Side-chain replacements in a minibinder against a mycobacterial DUF222 protein

The site on this DUF222 domain-containing protein from Mycobacteriaceae posed a mixed chemical problem. Its helices display leucines, alanine and phenylalanine among aspartates and arginines, so a binder must cover nonpolar surface while accommodating the charges beside it.

Target sequence: MNEEESAVIDPTSAEALDEARTDISAARDAEAAGDAIHCHQYAQSAIDYAATTLLDPAATDREVVAARYYLREGFSLNGQADLCGVDSINTEREADSLSEEDRQWLDDYLSQRSHDTNRRHDFSHGR

Starting 92-residue minibinder: SSRFLRHIRRTRPYSRFLMEFFEYMDKFMEEQGYDLEEEFTVEEIIEAYNKLKDSPELRKALEEFAKEHGISVEDAMILFRSFMRKWIFMNQ

Predicted structure:
Amino acid sequence: MNEEESAVIDPTSAEALDEARTDISAARDAEAAGDAIHCHQYAQSAIDYAATTLLDPAATDREVVAARYYLREGFSLNGQADLCGVDSINTEREADSLSEEDRQWLDDYLSQRSHDTNRRHDFSHGR
Amino acid sequence: SSRFLRHIRRTRPYSRFLMEFFEYMDKFMEEQGYDLEEEFTVEEIIEAYNKLKDSPELRKALEEFAKEHGISVEDAMILFRSFMRKWIFMNQ
């Protein structure tokens, strides 16, 4: 009876990271459309998903680096309510600590946002 | 549980990892004299952030969390900023 909330399965590190990437793409689209409300909502969601990856003990080094990137982007897109360090987050990628294979993965991953937008959950259906 | 934690639980499903951090921060803020059951203006929250971000108490708390959870102190500071931002949004 009391297990209903505990039955929710947390996303894996990779799943949370994917959601962060999708949310950043949506936030950028909303910003370009002048839709600050949805931009901030998507940016907030991206921060939460990226933080989930960052805190997951199963996250790989390359996933952690990507998560930091999306945290930075999420704070940047959050506008004037972001007193907490737009651009004060260290934007250095730790790519130099990654293997060459993982650096290539990271570059590819960060460049592929358009492939993920087709699977977006719609937070802001215009309602 | 505080008004902040109730708000977080109701508005979005958060991972267990992130909820654990928010609970840790709620307790830390109470220890610093900020009862998150109370209402605060955005200006008061910004003032709290500016006081706390350079405090040795915050640094030690984040170091302990980071060590326990296998992340860097810099990562924990990023999460602290996320916590403060959510507190601001709750009070807008």
């Amino acid at each position: 009876m009391n297990e209903e909330e505990s039955a929710v399965i947390d996303p894996t590190s990779a799943e949370a990271l994917d959601e962060a990437r999708t949310d950043i793409s949506a936030a950028r689209d909303a910003e370009a459309a002048g839709d600050a409300i949805h931009c901030h909502q998507y940016a907030q969601s991206a921060i939460d998903y990226a933080a989930t990856t960052l805190l997951d003990p199963a996250a790989t080094d390359r996933e952690v680096v990507a998560a930091r990137y999306y945290l930075r982007e999420g704070f940047s897109l959050n506008g004037q309510a972001d007193l907490c360090g737009v651009d004060s987050i260290n934007t250095e990628r730790e790519a130099d600590s990654l293997s060459e294979e993982d650096r290539q993965w990271l570059d590819d991953y960060l460049s592929q946002r358009s492939h993920d937008t087709n699977r977006r959950h719609d937070f802001s259906h215009g309602r | 549980s505080s008004r902040f934690l109730r708000h977080i639980r109701r508005t979005r499903p958060y991972s267990r990892f992130l909820m654990e951090f928010f609970e840790y921060m709620d307790k830390f803020m109470e220890e610093q004299g900020y009862d998150l059951e109370e209402e605060f203006t955005v200006e008061e929250i910004i003032e709290a952030y500016n006081k706390l971000k350079d405090s040795p108490e915050l640094r030690k708390a984040l170091e302990e969390f980071a060590k326990e959870h296998g992340i860097s102190v810099e990562d924990a500071m990023i999460l602290f900023r996320s916590f403060m931002r959510k507190w601001i949004f709750m009070n807008q």

All structures and binding outcomes here were computed, and none was measured. Each mutant was built from and compared with the working design, the best sequence up to that point.

The first mutant changed the binder's isoleucine 46 to valine, aspartate 75 to lysine, arginine 81 to phenylalanine and lysine 86 to glutamate. The old residues touched, respectively, target Leu83, Leu54 and Arg68, Cys84, and Asp48. Predicted affinity fell sharply, and no reliable pose emerged. Reversing the charges salt-bridged to Arg68 and Asp48 was a plausible cause, though no replacement was isolated.

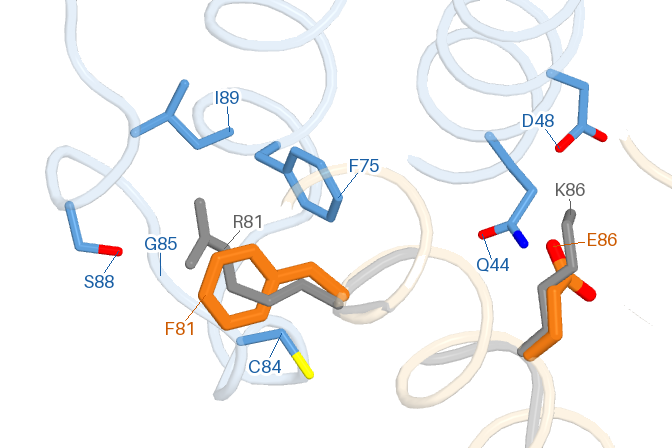
Arginine 81 to phenylalanine and lysine 86 to glutamate, overlaid on the earlier pose near target Asp48, Phe75 and Cys84, with old side chains gray, new ones orange and target residues blue. These views use one predicted model apiece and draw its polar contacts as dashes; the text counts only contacts that most of the models share.

Arginine 16 to glutamate altered a binder residue whose backbone hydrogen-bonded to target Asp10. This mutant was predicted to bind far more weakly and could not be placed with confidence. The new carboxylate was probably repelled by Asp10.

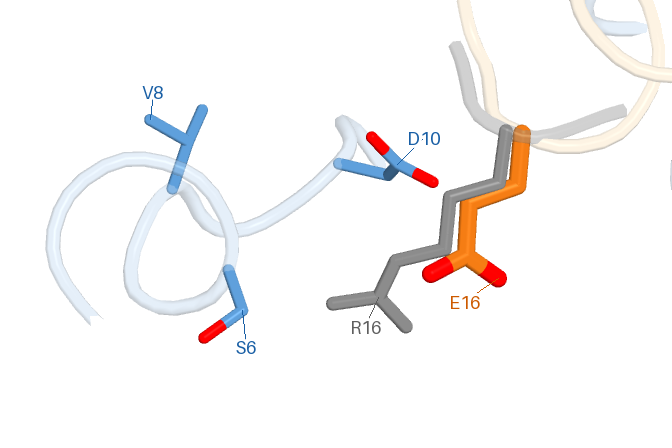
Arginine 16 to glutamate, overlaid on the earlier pose near target Val8 and Asp10.

Phenylalanine 17 to arginine replaced a ring lying against target Leu55, Asp56 and Pro57. The replacement was predicted to boost binding and entered the working design. Arg17 still touched Leu55 and Pro57. Its charge may have suited the acidic surroundings, although it showed no salt bridge.

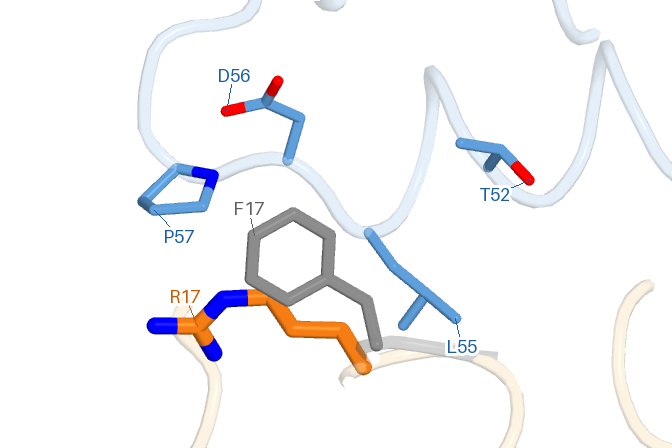
Phenylalanine 17 to arginine, beside target Leu55, Asp56 and Pro57.

Binder Arg12 hydrogen-bonded to target Ser45 and paired with Asp48. Changing arginine 12 to lysine left predicted affinity about level, and arginine stayed. Lysine only grazed those residues and target Tyr49, suggesting that the original bonds contributed little.

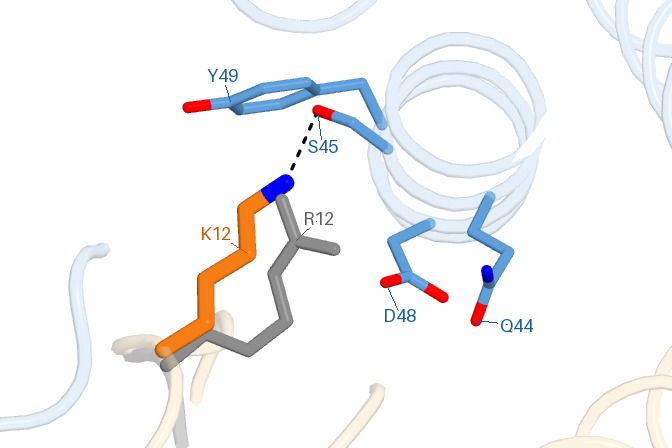
Arginine 12 to lysine, near target Ser45, Asp48 and Tyr49.

Leucine 18 to tyrosine enlarged a side chain resting on target Ala51 and Leu55. It was expected to hurt binding and was dropped. Tyrosine kept both contacts and hydrogen-bonded to target Asp48, while binder Pro13 reached target Ile9. These gains did not explain the decline; perhaps the ring fitted less comfortably.

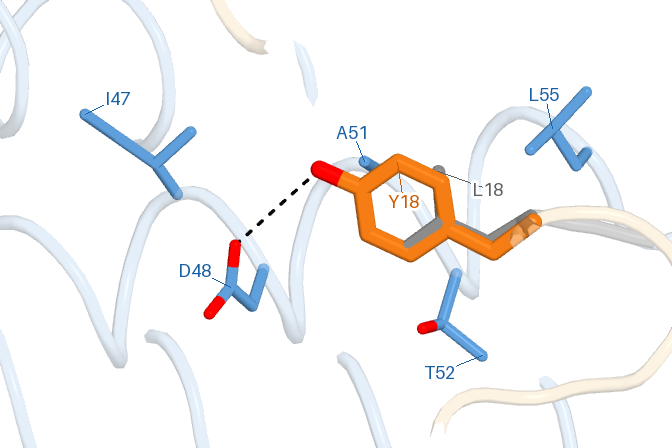
Leucine 18 to tyrosine, against target Asp48, Ala51 and Leu55.

The next mutant combined arginine 12 to tyrosine, arginine 17 to phenylalanine, aspartate 75 to phenylalanine and arginine 81 to leucine. Their target partners had been Ser45 and Asp48, Leu55 and Pro57, Arg68, and Val86, respectively. It was far inferior by the score and had no dependable pose. Removing so many charges may have spoiled the electrostatic match, but blame could not be apportioned.

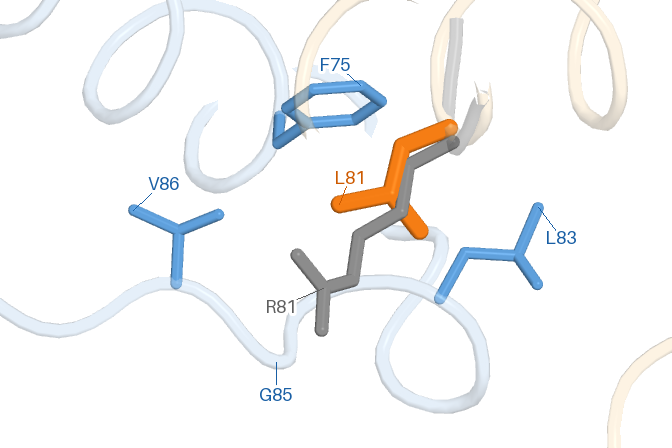
Arginine 81 to leucine, overlaid on the earlier pose near target Phe75, Leu83 and Val86.

Leucine 18 to glutamate revisited the contact with target Ala51 and Leu55. Predicted affinity fell steeply, leaving the binder's placement uncertain. Burying a carboxylate on nonpolar surface near target Asp48 was probably costly.

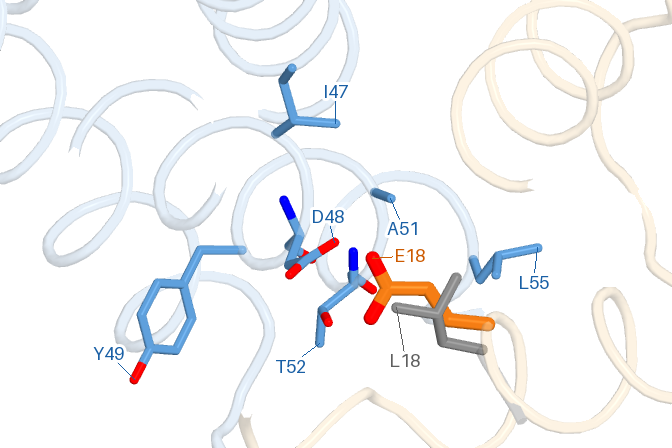
Leucine 18 to glutamate, overlaid on the earlier pose near target Asp48, Ala51 and Leu55.

Lysine 86 to methionine changed a salt-bridge partner of target Asp48. This was predicted to diminish binding greatly. Methionine lay against target Gln44 instead, and binder Arg12 and Tyr14 lost their hydrogen bonds to target Ser45 and Asp48. The lysine's charge seemed to anchor this polar cluster.

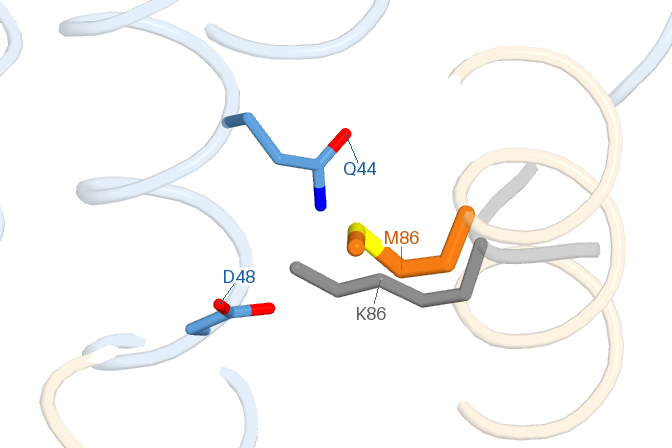
Lysine 86 to methionine, beside target Gln44 and Asp48.

Leucine 18 to isoleucine, isoleucine 46 to alanine, leucine 79 to lysine and arginine 85 to tryptophan came together. Both leucines had covered target Ala51 and Leu55, Ile46 had no steady partner, and Arg85 touched target Gln44, Phe75, Asn78 and Gln80. The mutant was predicted to bind much more weakly, with no trustworthy arrangement of the chains. Lysine on the nonpolar patch was one suspect, untested alone.

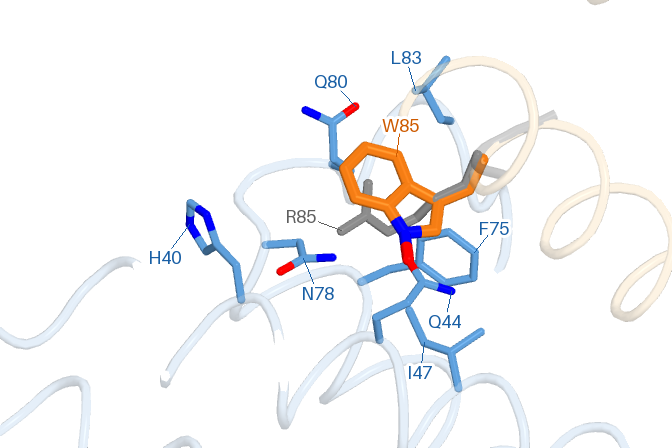
Arginine 85 to tryptophan, among target Gln44, Phe75, Asn78 and Gln80.

Isoleucine 71 to tryptophan enlarged a binder loop residue that brushed target Leu54 and Leu55. It was expected to hurt badly. Tryptophan settled on Leu55 and binder Arg81 bonded to target Ser88, but binder Phe65 lost its own contact with Leu55. The indole may have displaced useful packing.

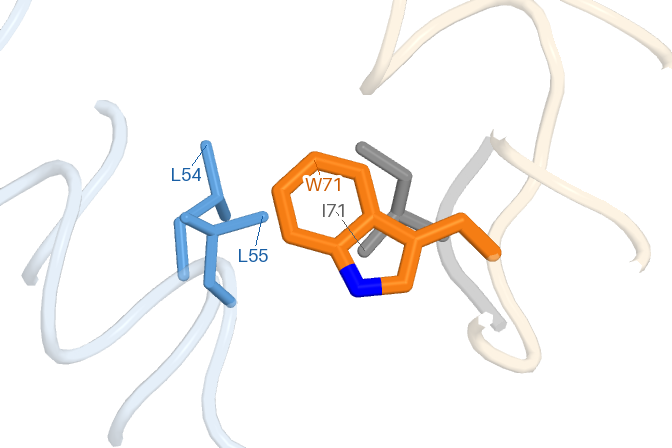
Isoleucine 71 to tryptophan, beside target Leu54 and Leu55.

Arginine 16 to lysine kept the charge at a position now only lightly touching target Asp10. Predicted binding hardly moved, so arginine remained. The backbone bond to Asp10 reappeared, and binder Ile78 met target Phe75. Alongside the glutamate mutant, this suggested that charge mattered more than shape here.

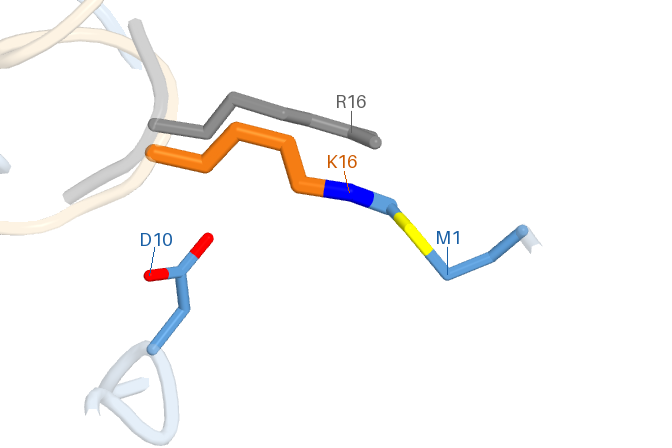
Arginine 16 to lysine, near target Met1 and Asp10.

Aspartate 75 to asparagine changed the salt-bridge partner of target Arg68. Predicted affinity rose sharply, and this became the working design. In a shifted pose, Asn75 hydrogen-bonded to Arg68 and to the backbone of target Leu54, against which it also rested. Binder Arg17 left target Pro57 for Asp56 and the backbones of Pro11 and Thr52, while binder Arg12 lost its salt bridge and binder Tyr49 left target Leu83. An amide can donate a hydrogen bond as well as accept one, which probably gave asparagine the advantage.

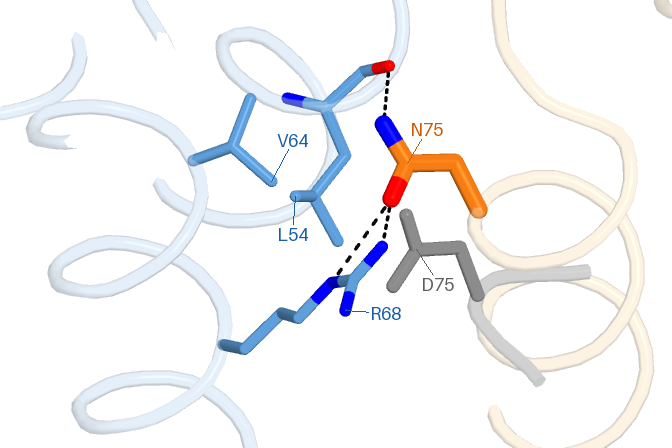
Aspartate 75 to asparagine, with target Leu54, Val64 and Arg68.

Binder Ile78 now leaned on target Arg68. Changing isoleucine 78 to tryptophan made little difference by the score and was not kept. The indole also reached target Leu71, Arg72, Phe75 and Ile89, but binder Arg17 lost its bonds to target Pro11, Thr52 and Asp56, possibly cancelling the gain.

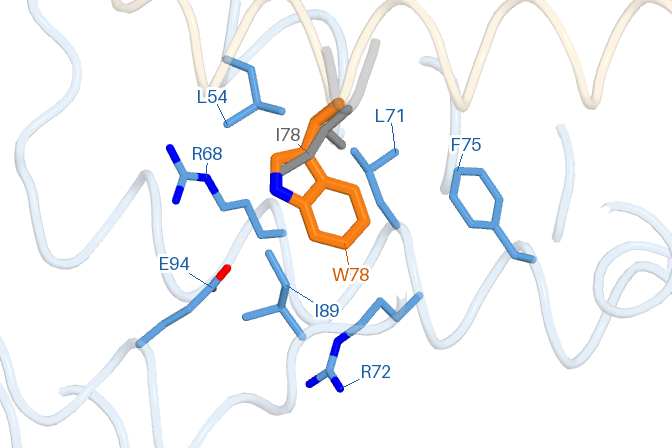
Isoleucine 78 to tryptophan, among target Arg68, Leu71, Arg72 and Phe75.

Isoleucine 46 to tryptophan extended a side chain that skimmed target Leu83. Predicted affinity held steady, and the working design stood. Trp46 pressed against Leu83 as binder Ile88 left it, apparently trading one contact for another.

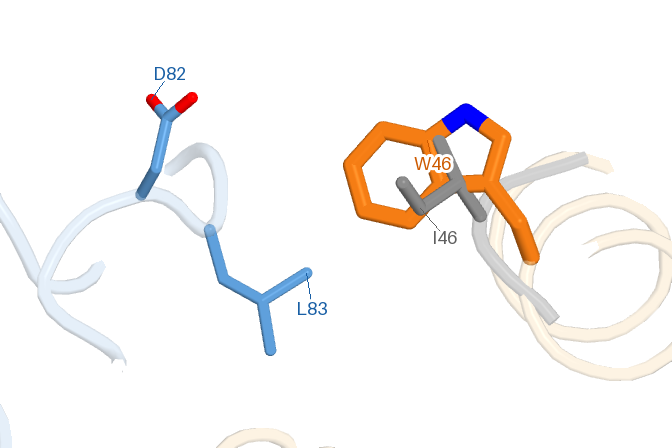
Isoleucine 46 to tryptophan, beside target Asp82 and Leu83.

Histidine 69 to arginine altered a glancing contact with target Pro57. It was expected neither to help nor to hurt, and was set aside. Arginine came no closer, although binder Arg12 regained its salt bridge to target Asp48. Position 69 seemed peripheral.

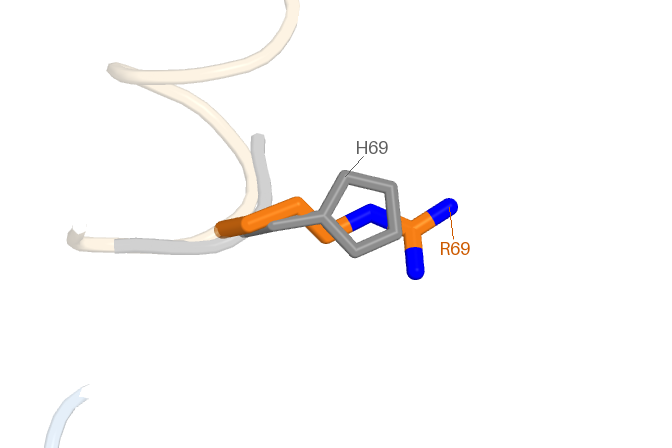
Histidine 69 to arginine, with no target residue near enough to draw.

Arginine 85 to methionine replaced a residue touching target Phe75, Gln80, Leu83, Cys84 and Val86, with hydrogen bonds to Gln80 and Leu83. Predicted binding was essentially unchanged, so arginine stayed. Methionine retained Phe75, Gln80 and Cys84 without those bonds, suggesting that nonpolar packing could serve about as well.

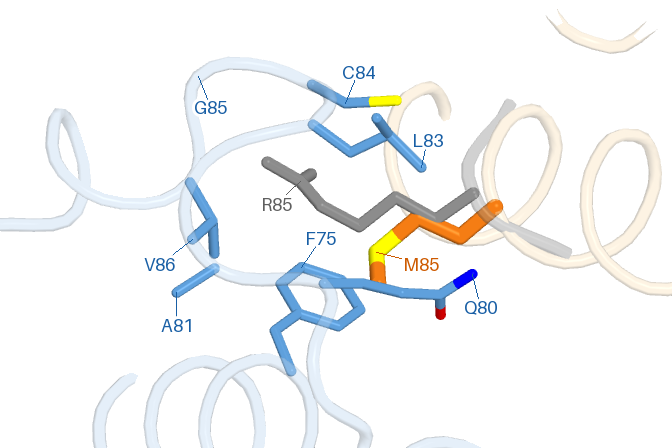
Arginine 85 to methionine, near target Phe75, Gln80 and Cys84.

Another mutant joined isoleucine 46 to tryptophan, isoleucine 78 to tryptophan, serine 82 to valine and arginine 85 to phenylalanine. The old residues met, respectively, target Leu83 (faintly), Arg68, Phe75, and the patch around Phe75, Gln80 and Leu83. It was predicted to bind more tightly and became the working design. The pose shifted, with Trp46 on target Asp82 and Leu83, and Trp78 across target Leu54, Arg68, Leu71, Arg72, Phe75 and Cys84. Val82 met target Ile47, Ala51, Leu71 and Phe75, while Phe85 covered target Gln44, Ile47, Phe75, Asn78, Gln80 and Leu83. A continuous nonpolar face around Phe75 was the likely benefit. Neither tryptophan had helped alone, so the gain could have come from valine, phenylalanine or the combination.

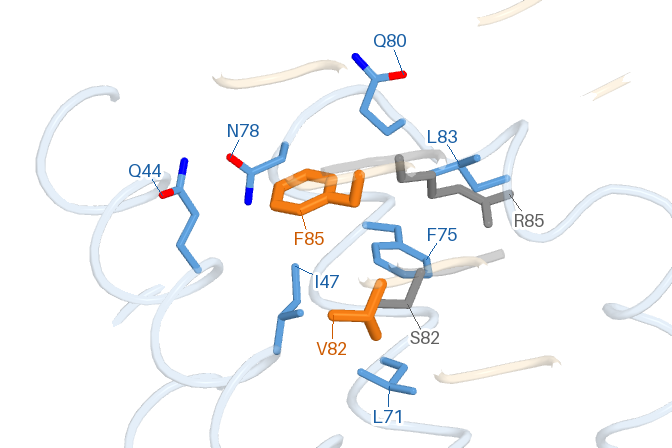
Arginine 85 to phenylalanine and serine 82 to valine, among target Ile47, Leu71, Phe75 and Leu83.

This mutant was the best overall, with a confidently modelled interface and predicted binding far stronger than at the start. It carried forward Arg17, Trp46, Asn75, Trp78, Val82 and Phe85.

Final sequence: SSRFLRHIRRTRPYSRRLMEFFEYMDKFMEEQGYDLEEEFTVEEIWEAYNKLKDSPELRKALEEFAKEHGISVENAMWLFRVFMFKWIFMNQ

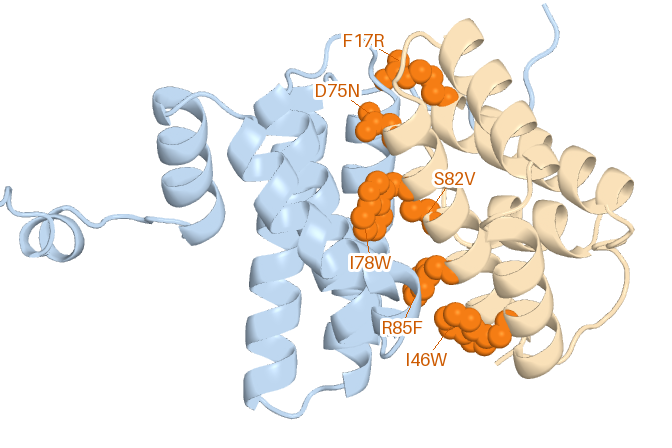
The final complex, with the target pale blue, the binder pale orange and side chains differing from the start as orange spheres.

Overall, the predictions favored a nonpolar center with well-matched polar edges. Binder Leu18 and Leu79 covered target Ala51 and Leu55, flanked by binder Phe65 and Ile71. Aromatics at binder positions 46, 78 and 85, with valine at 82, were favored as a group over target Leu71, Phe75 and Leu83. At the edges, the preferred binder had a neutral amide at 75 linking target Leu54 and Arg68, lysine at 86 for target Asp48, and positive side chains at 16 and 17 near target Asp10, with which Arg17 ultimately formed a salt bridge. Binder positions 12 and 69 tolerated the basic replacements tried. The predictions argued against glutamate at 16 or 18, large rings at 18 or 71, and removing the charge at 86.